# A nanobody against a lactoylglutathione lyase-like lyase

Our target is a lactoylglutathione lyase-like lyase from Gammaproteobacteria: MLEKFDLTHVHHVNLLVRDLESAKRAYRAKFNIDFIDESLPSRGVLTSRFRVGESWLVLVQPISEGEPMRQLRERGEGLFLLSLGVAQAEDAVPVSFHDDSHTAGELWEVRDGISGWRIVDFEVAGEPKGQLQLAFPQTD

Here is the starting nanobody, numbered sequentially along its chain: QVQLQESGGGLVQPGGSLRLSCAASGDTSDLTIQGWYRQSPGKQRELVATIVRSGGTNHVYSVKGRFTISRENAKNAWYLQMNSLKPEDTGVYYCHAIDTKLDYSWGQGTQVTVSS

A model of the two together, with the target as the first chain:
């Protein structure tokens, strides 16, 4: 019986930006970066990501109504989501997460993120809802 | 401060084509995203296509390959070319724009009806 997840790395960090091409130019002015672009209009965003070690930084421009646009309007540009990689597969729900998965109207819902990443939201006391995420290992 | 007006809607047979136009007036210098939404009866408004400041275009999967968004900056206008229309494309089409302050502007809507 699994008691807790094992964290492996920071999987990705999302940064909201108002204008993706301007943000990309600002980063390229200081760093050598190979961006990978992904347009997700059904999710209301354009993204551009790059690797930093084993982590991804993801620039996110909202382009339509939805949660990313609401967050940009309310909180401005900047860091808004941290995703932590775990060693266990997505079907292994530790005892420590059983209450978190089923309380306060939140459902444990593993879903596809960008690039097909498998992700689920979680909460820690004192942190805002919707800013923390787990990323599961890819299965071949 | 931006006013938007759609035109080009109408009745068309399946397989036909329409070209929607959006004319913008007022202070258009701050627009960063232009686009088109549609709304079928009893459903929520959904995104169809956008064009961003850099000129990059984005289309939802259900219209990709059939619809094309384009923009004429000199005329403060953008367009939706709709080819190979299907009955499920029926709805009210709204042009929209987003400015640098993230304020939305919407047109009044133009009806598109695809039926035999």
């Amino acid at each position: 019986m699994l008691e807790k997840f094992d964290l492996t790395h920071v999987h990705h960090v999302n940064l909201l930006v108002r204008d993706l091409e301007s943000a990309k130019r600002a980063y390229r002015a200081k760093f050598n970066i190979d961006f990978i672009d992904e347009s997700l209009p059904s999710r209301g965003v354009l993204t551009s990501r790059f690797r930093v070690g084993e982590s991804w930084l993801v620039l996110v421009q909202p382009i339509s109504e939805g949660e990313p646009m609401r967050q940009l309007r309310e909180r401005g540009e900047g860091l808004f989501l941290l995703s932590l990689g775990v060693a266990q597969a997505e079907d292994a729900v530790p005892v420590s997460f059983h209450d978190d998965s089923h309380t306060a109207g939140e459902l444990w819902e593993v879903r596809d993120g960008i690039s097909g990443w498998r992700i689920v939201d979680f909460e820690v006391a004192g942190e805002p809802k919707g800013q923390l995420q787990l990323a599961f290992p890819q299965t071949d | 401060q931006v006013q938007l007006q759609e035109s080009g809607g109408g009745l068309v047979q399946p397989g036909g084509s329409l070209r929607l136009s959006c004319a913008a007036s007022g202070d258009t210098s701050d627009l960063t995203i232009q686009g088109w939404y549609r709304q079928s009866p009893g459903k929520q408004r959904e995104l169809v296509a956008t064009i961003v400041r850099s000129g990059g275009t984005n289309h939802v999967y259900s219209v990709k390959g059939r619809f094309t968004i384009s923009r004429e900056n000199a005329k403060n206008a953008w367009y939706l070319q709709m080819n190979s229309l299907k009955p499920e494309d029926t709805g009210v089409y709204y042009c929209h724009a987003i400015d640098t302050k993230l304020d939305y502007s919407w047109g009044q809507g133009t009806q598109v009806t695809v039926s035999s």

Every structure here is computed, and every effect on binding is a judgment drawn from a model's rating of the interface, not a measurement.

## CDR3 and the target's E65 to R73 stretch

Let's begin with Y104I, in the binder's CDR3. The tyrosine lies against the target's E65 and M69 and hydrogen-bonds to the E65 backbone. The mutant is predicted to bind more tightly, and it becomes the current lead. Isoleucine keeps only the packing against E65, so the contacts alone don't explain the gain. Perhaps the large ring is awkward to accommodate here.

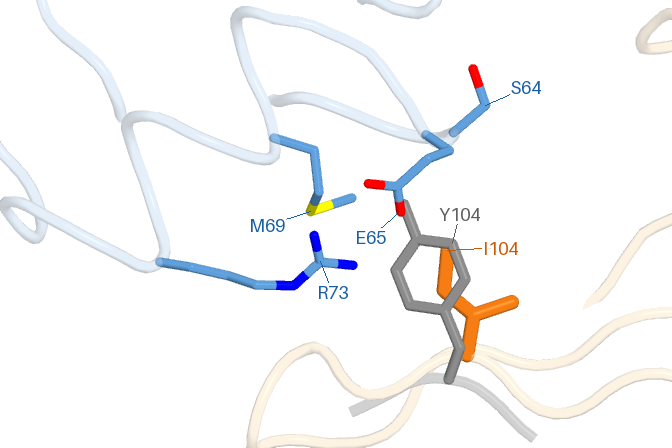
Y104I is shown near target S64, E65, M69 and R73, with the old side chain gray, the new one orange and target residues blue. These views use one predicted model apiece and draw its polar contacts as dashes; the text follows the consensus of the predictions, so the two can differ.

Now take L102E together with I104V. In the current lead, L102 nestles among the target's R18, M69, L72 and R73, with a backbone hydrogen bond to R73, while I104 rests on target E65. The pair is expected to reduce affinity sharply, and no reliable bound structure emerges. Putting a charge against methionine and leucine is a plausible cause, even with arginines nearby, but the valine may contribute too.

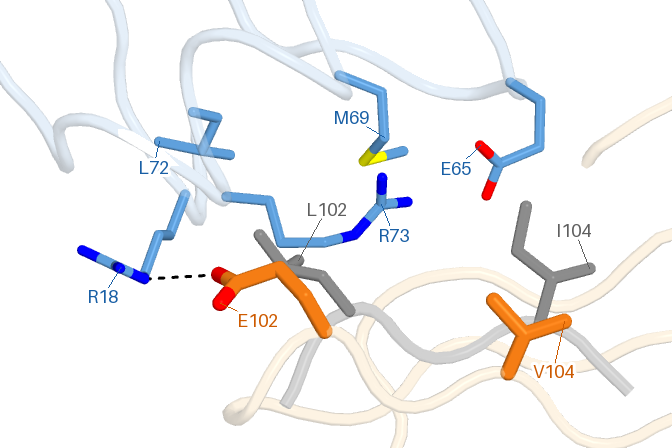
L102E and I104V are shown with target R18, E65, M69, L72 and R73.

The next mutant changes that same leucine, L102W, and adds T50L in CDR2, where the threonine just grazes target I63. It is predicted to bind far more weakly than the current lead, and its placement is uncertain. Both side chains grow, so we might suspect crowding, though we can't say at which site.

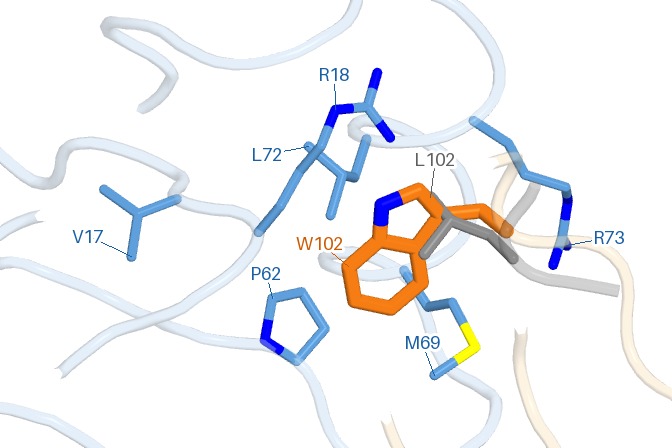
L102W is shown among target R18, P62, M69, L72 and R73.

What about K101E with I104K? The binder's K101 has no lasting contact with the target, and I104 leans on target E65. We get a large predicted drop in affinity, with no dependable pose to inspect. A lysine near a glutamate looks attractive on paper, but any such attraction seems too little to offset the cost of these mutations together.

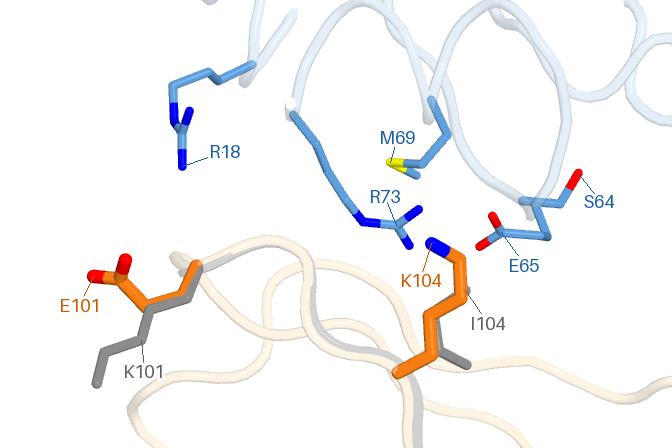
K101E and I104K are laid onto the earlier design's pose, near target R18, E65, M69 and R73.

## The surface around the target's S39, L46 and I63

In CDR2 we have R53Q with N58F. The binder's R53 brushes target D19, while N58 hydrogen-bonds to S39 and lies against L46, both on target strands. This mutant is predicted to bind more weakly. Q53 finds no steady partner, F58 keeps the L46 contact without the hydrogen bond, and the binder's framework residues L47 and V60 come away from target P41. The lost bond and packing are likely causes, though removing the arginine may also matter.

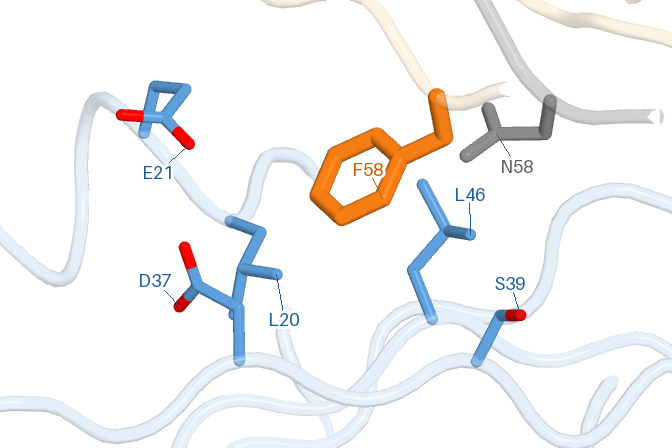
N58F is shown beside target D37, S39 and L46.

Over in CDR1, I33M replaces an isoleucine that sits against target I63. That single mutation is expected to reduce affinity greatly, and it leaves the complex without a well-defined arrangement. Methionine is still hydrophobic, so the site probably depends on isoleucine's compact, branched shape.

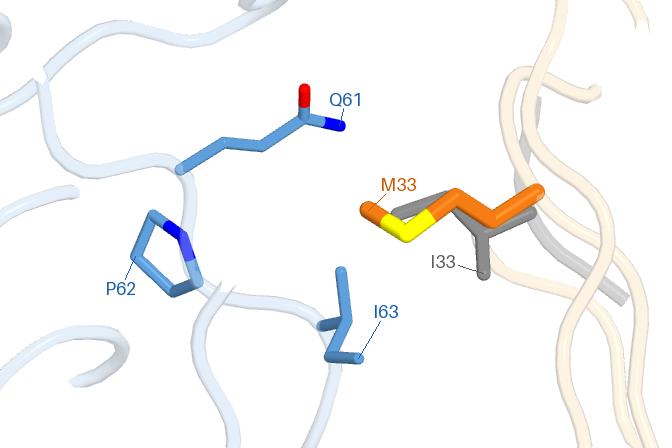
I33M is shown facing target Q61, P62 and I63.

Consider N58D combined with I98S. The binder's N58 is the partner of target S39 and L46, and I98, in CDR3, lightly touches target I63 and M69. Much weaker binding is predicted, with no pose we can trust. Aspartate brings a charge and gives up the amide's hydrogen-bond donor, while serine removes hydrophobic bulk. Either could be responsible.

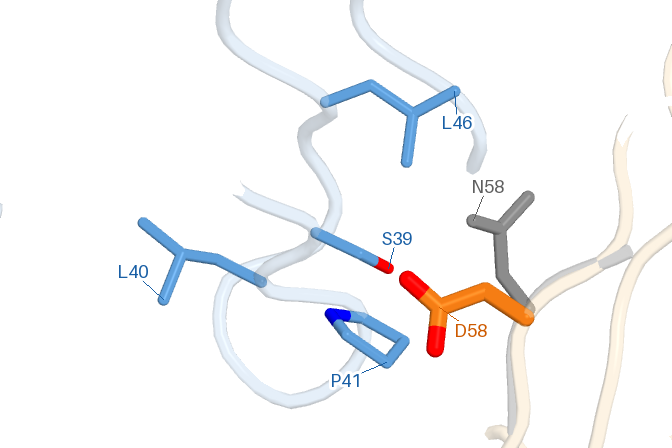
N58D is laid onto the earlier design's pose, beside target S39, L40, P41 and L46.

With T50R, we change only the binder threonine that skims target I63. The mutant is predicted to bind far more weakly, and it cannot be placed with confidence. A long, charged side chain probably fits poorly beside this hydrophobic patch. Notice that a residue can make very little contact and still be hard to replace.

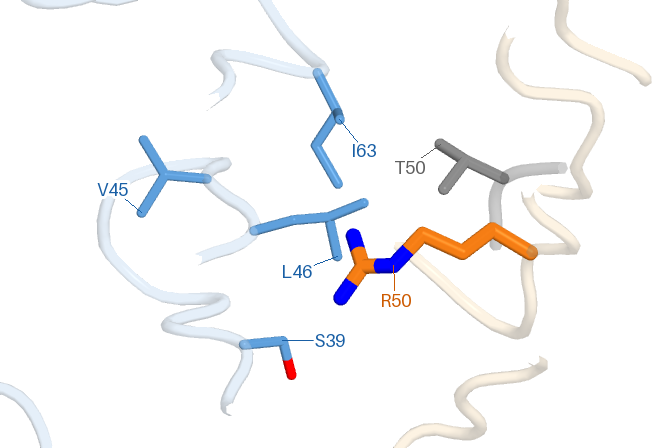
T50R is shown near target S39, V45, L46 and I63.

I98N puts an amide in place of the binder isoleucine at the edge of target I63 and M69. This is expected to reduce affinity. The asparagine makes only glancing contact with target E65, M69 and R73, and the binder's L102 loses its packing against target R18. We can infer that isoleucine helps hold CDR3 in position.

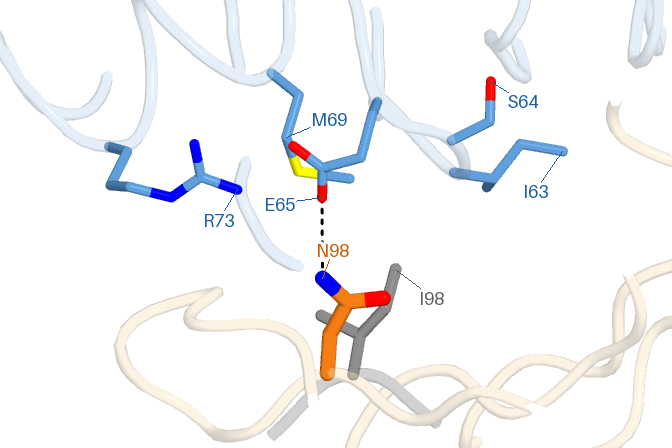
I98N is shown with target I63, E65, M69 and R73.

## Between the target's R73 helix and its S39 strand

Here is L102F alone, at the binder leucine that meets target R18, M69, L72 and R73. The mutant is predicted to bind more weakly than the current lead. Phenylalanine reaches all the same residues, but the backbone hydrogen bond to R73 disappears. The likely reading is that making room for the ring pulls the backbone out of line.

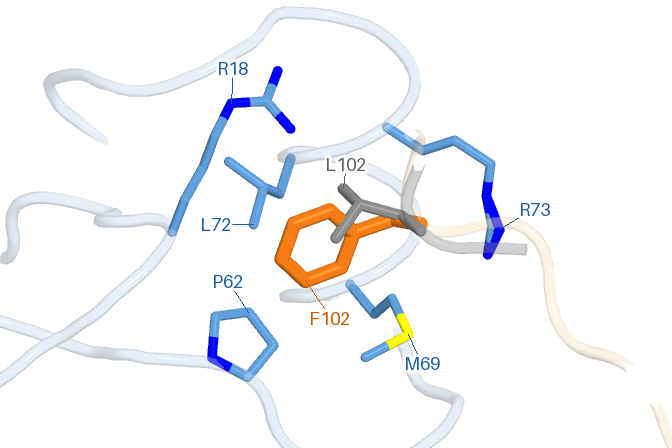
L102F is shown among target R18, M69, L72 and R73.

Back in CDR2, T50W comes with N58S. The threonine is in faint contact with target I63, and the asparagine engages target S39 and L46. Together the mutations are expected to reduce affinity severely, and no convincing complex results. Tryptophan may be too big, as leucine and arginine may be at this position, and serine may be too short to reach S39. We can't separate those effects.

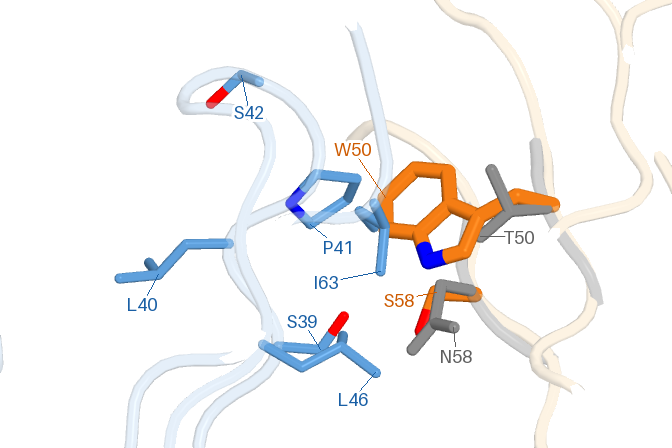
T50W and N58S are laid onto the earlier design's pose, near target S39, P41, L46 and I63.

Suppose we keep things hydrophobic, with I98F and L102I. The binder's I98 grazes target I63 and M69, and L102 lies against target R18 and the helix carrying R73. The prediction is for far weaker binding, without a settled pose. A bulkier residue at 98, or branching closer to the backbone at 102, could distort CDR3.

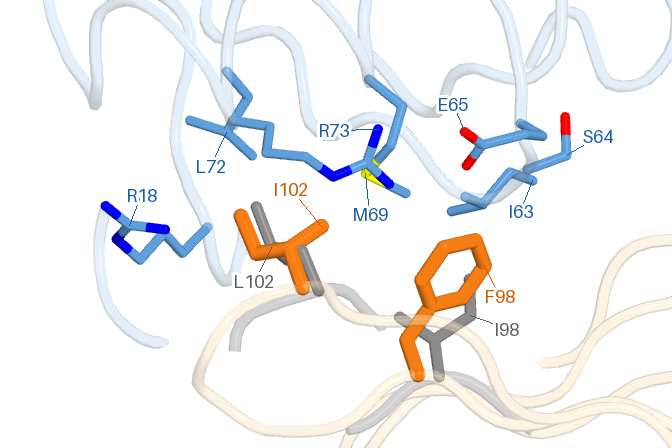
I98F and L102I are shown with target R18, I63, M69, L72 and R73.

N58Y changes just the binder asparagine that bonds to target S39 and rests on L46. This mutant is predicted to bind more weakly. Tyrosine touches both residues but makes no hydrogen bond. Elsewhere, binder L47 leaves target S64, and binder L102 leaves target R18. As in the mutant carrying F58, a large ring seems to cost the polar contact and disturb the wider fit.

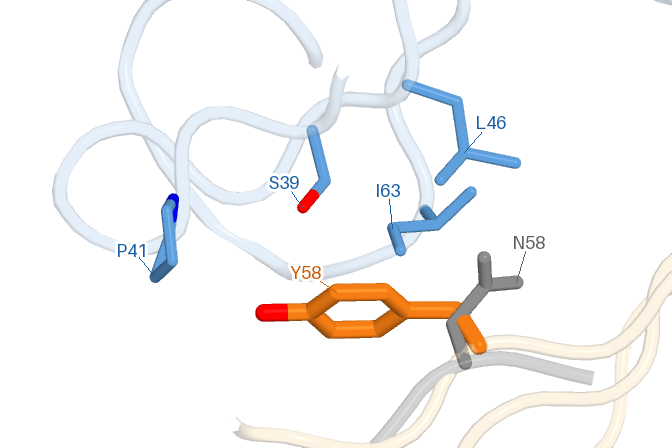
N58Y is shown beside target S39, P41, L46 and I63.

Now T100N, at a CDR3 threonine that makes a backbone hydrogen bond to target R18. Predicted affinity is essentially unchanged, and the current lead keeps its threonine. Asparagine makes the same bond, presumably because a backbone contact depends little on which of these small polar side chains is attached.

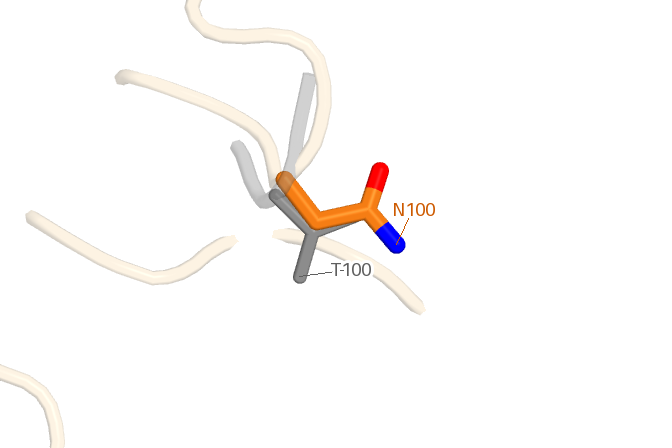
T100N is shown with no target residue close enough to be drawn.

I33K takes us back to the CDR1 isoleucine lying against target I63. A steep loss of affinity is expected, and the binder has no clear docking position. Lysine and methionine are both flexible and unbranched, which supports the idea that shape matters here. Burying a charge probably adds to the cost.

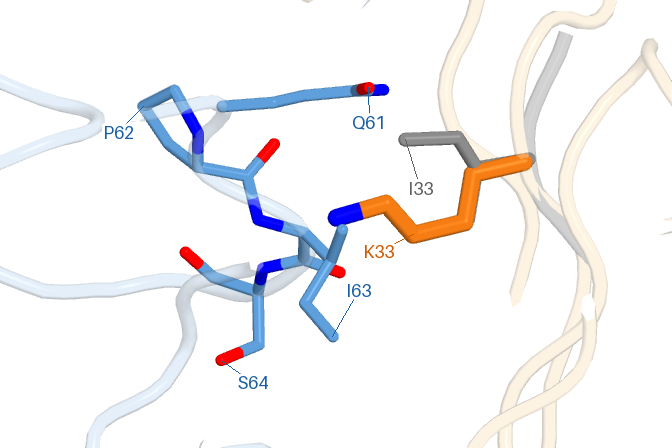
I33K is laid onto the earlier design's pose, facing target Q61, P62, I63 and S64.

## The target's polar side chains: S39, E65 and E21

Let's pair G56S with N58H. The binder's G56 has no regular target partner, and N58, you'll recall, contacts target S39 and L46. The mutant is predicted to bind more tightly, so both mutations join I104 in the current lead. S56 still makes no steady contact, while H58 keeps the S39 hydrogen bond and the L46 packing and also reaches target P41. Histidine plausibly offers a small ring without sacrificing the polar bond, although we can't exclude an effect of S56 on the loop.

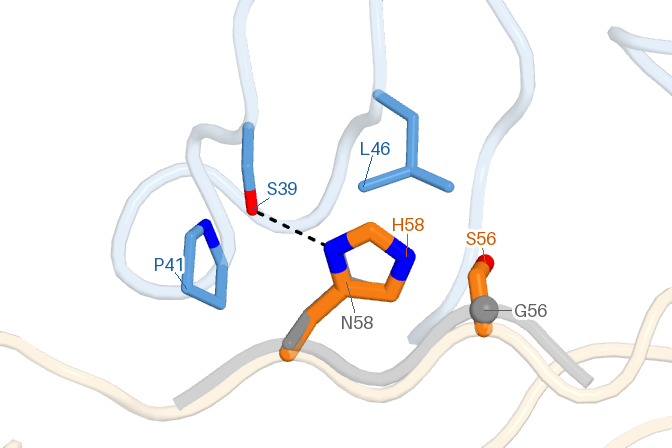
G56S and N58H are shown near target S39, P41 and L46.

On that background comes I104S, replacing the binder isoleucine that rests on target E65. It is expected to enhance affinity, and this mutant takes over as the current lead. Serine hydrogen-bonds to target E65 and R73. The binder's H96 now lies against E65 and bonds to it as well, and its H58 reaches target I63. In exchange, binder T50 loses contact with I63, and binder L102 with target M69. A small hydroxyl probably suits these charged neighbors and lets H96 approach.

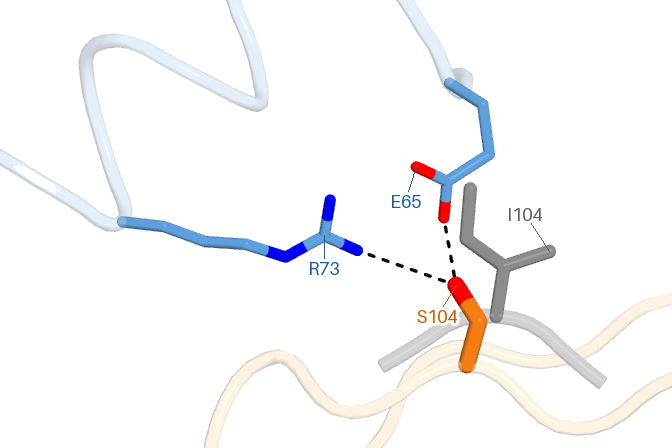
I104S is shown with target E65 and R73.

In CDR2, S54D replaces a serine that only skims target E21. The mutant is predicted to bind about as tightly as the current lead, and it isn't carried forward. Aspartate presses against E21, bringing like charges close, while binder T50 regains its contact with target I63. The added packing and the repulsion may roughly cancel.

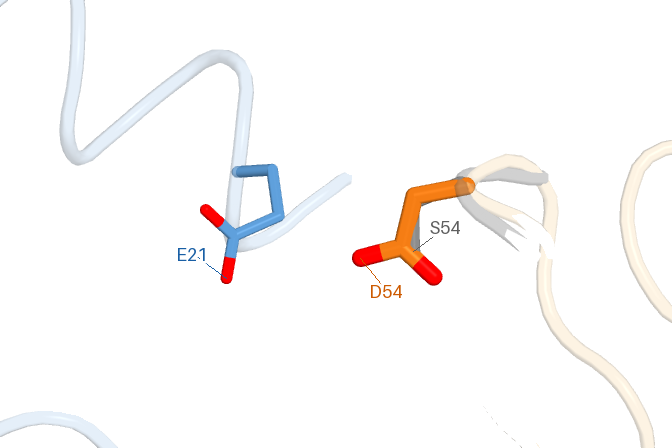
S54D is shown next to target E21.

## The interface as a whole

The best design overall carries G56S, N58H and Y104S, and it is predicted to bind far more tightly than the starting nanobody, with a confidently modelled interface.

Here is its sequence: QVQLQESGGGLVQPGGSLRLSCAASGDTSDLTIQGWYRQSPGKQRELVATIVRSGSTHHVYSVKGRFTISRENAKNAWYLQMNSLKPEDTGVYYCHAIDTKLDSSWGQGTQVTVSS

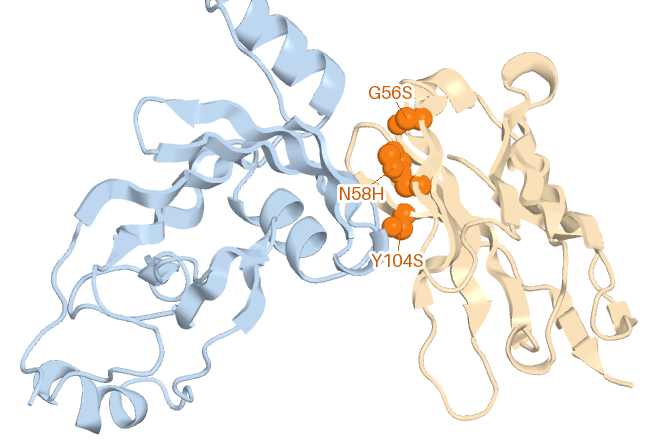
The whole final complex is shown with the target pale blue, the binder pale orange and the side chains that differ from the start as orange spheres.

So what does this target want? The predictions favor closely fitted hydrophobic side chains on the binder: I33 against target I63, I98 against target M69, and L102 against target R18, L72 and R73, with its backbone hydrogen bond intact. In the model, binder V52 also covers target L46 and I63, and framework residues L47 and V60 cover target P41, though these positions go untested.

At the polar sites, the predictions favor hydrogen-bonding side chains of modest size. Histidine at binder position 58, seen only alongside S56, keeps the bond to target S39 while adding packing. Serine at 104 bonds to target E65 and R73, with the binder's Y37, H96 and W106 also gathered around E65. Binder positions 54 and 100 each tolerate the one small polar replacement tried.

As for what to avoid, the predictions argue against flexible, unbranched side chains at binder position 33, a polar residue at 98, and large aromatic rings at 58, 102 and 104. They also favor keeping position 50 small, although only arginine is tested there alone. Throughout, they favor filling space in ways that preserve the hydrogen bonds to the target's S39 and R73.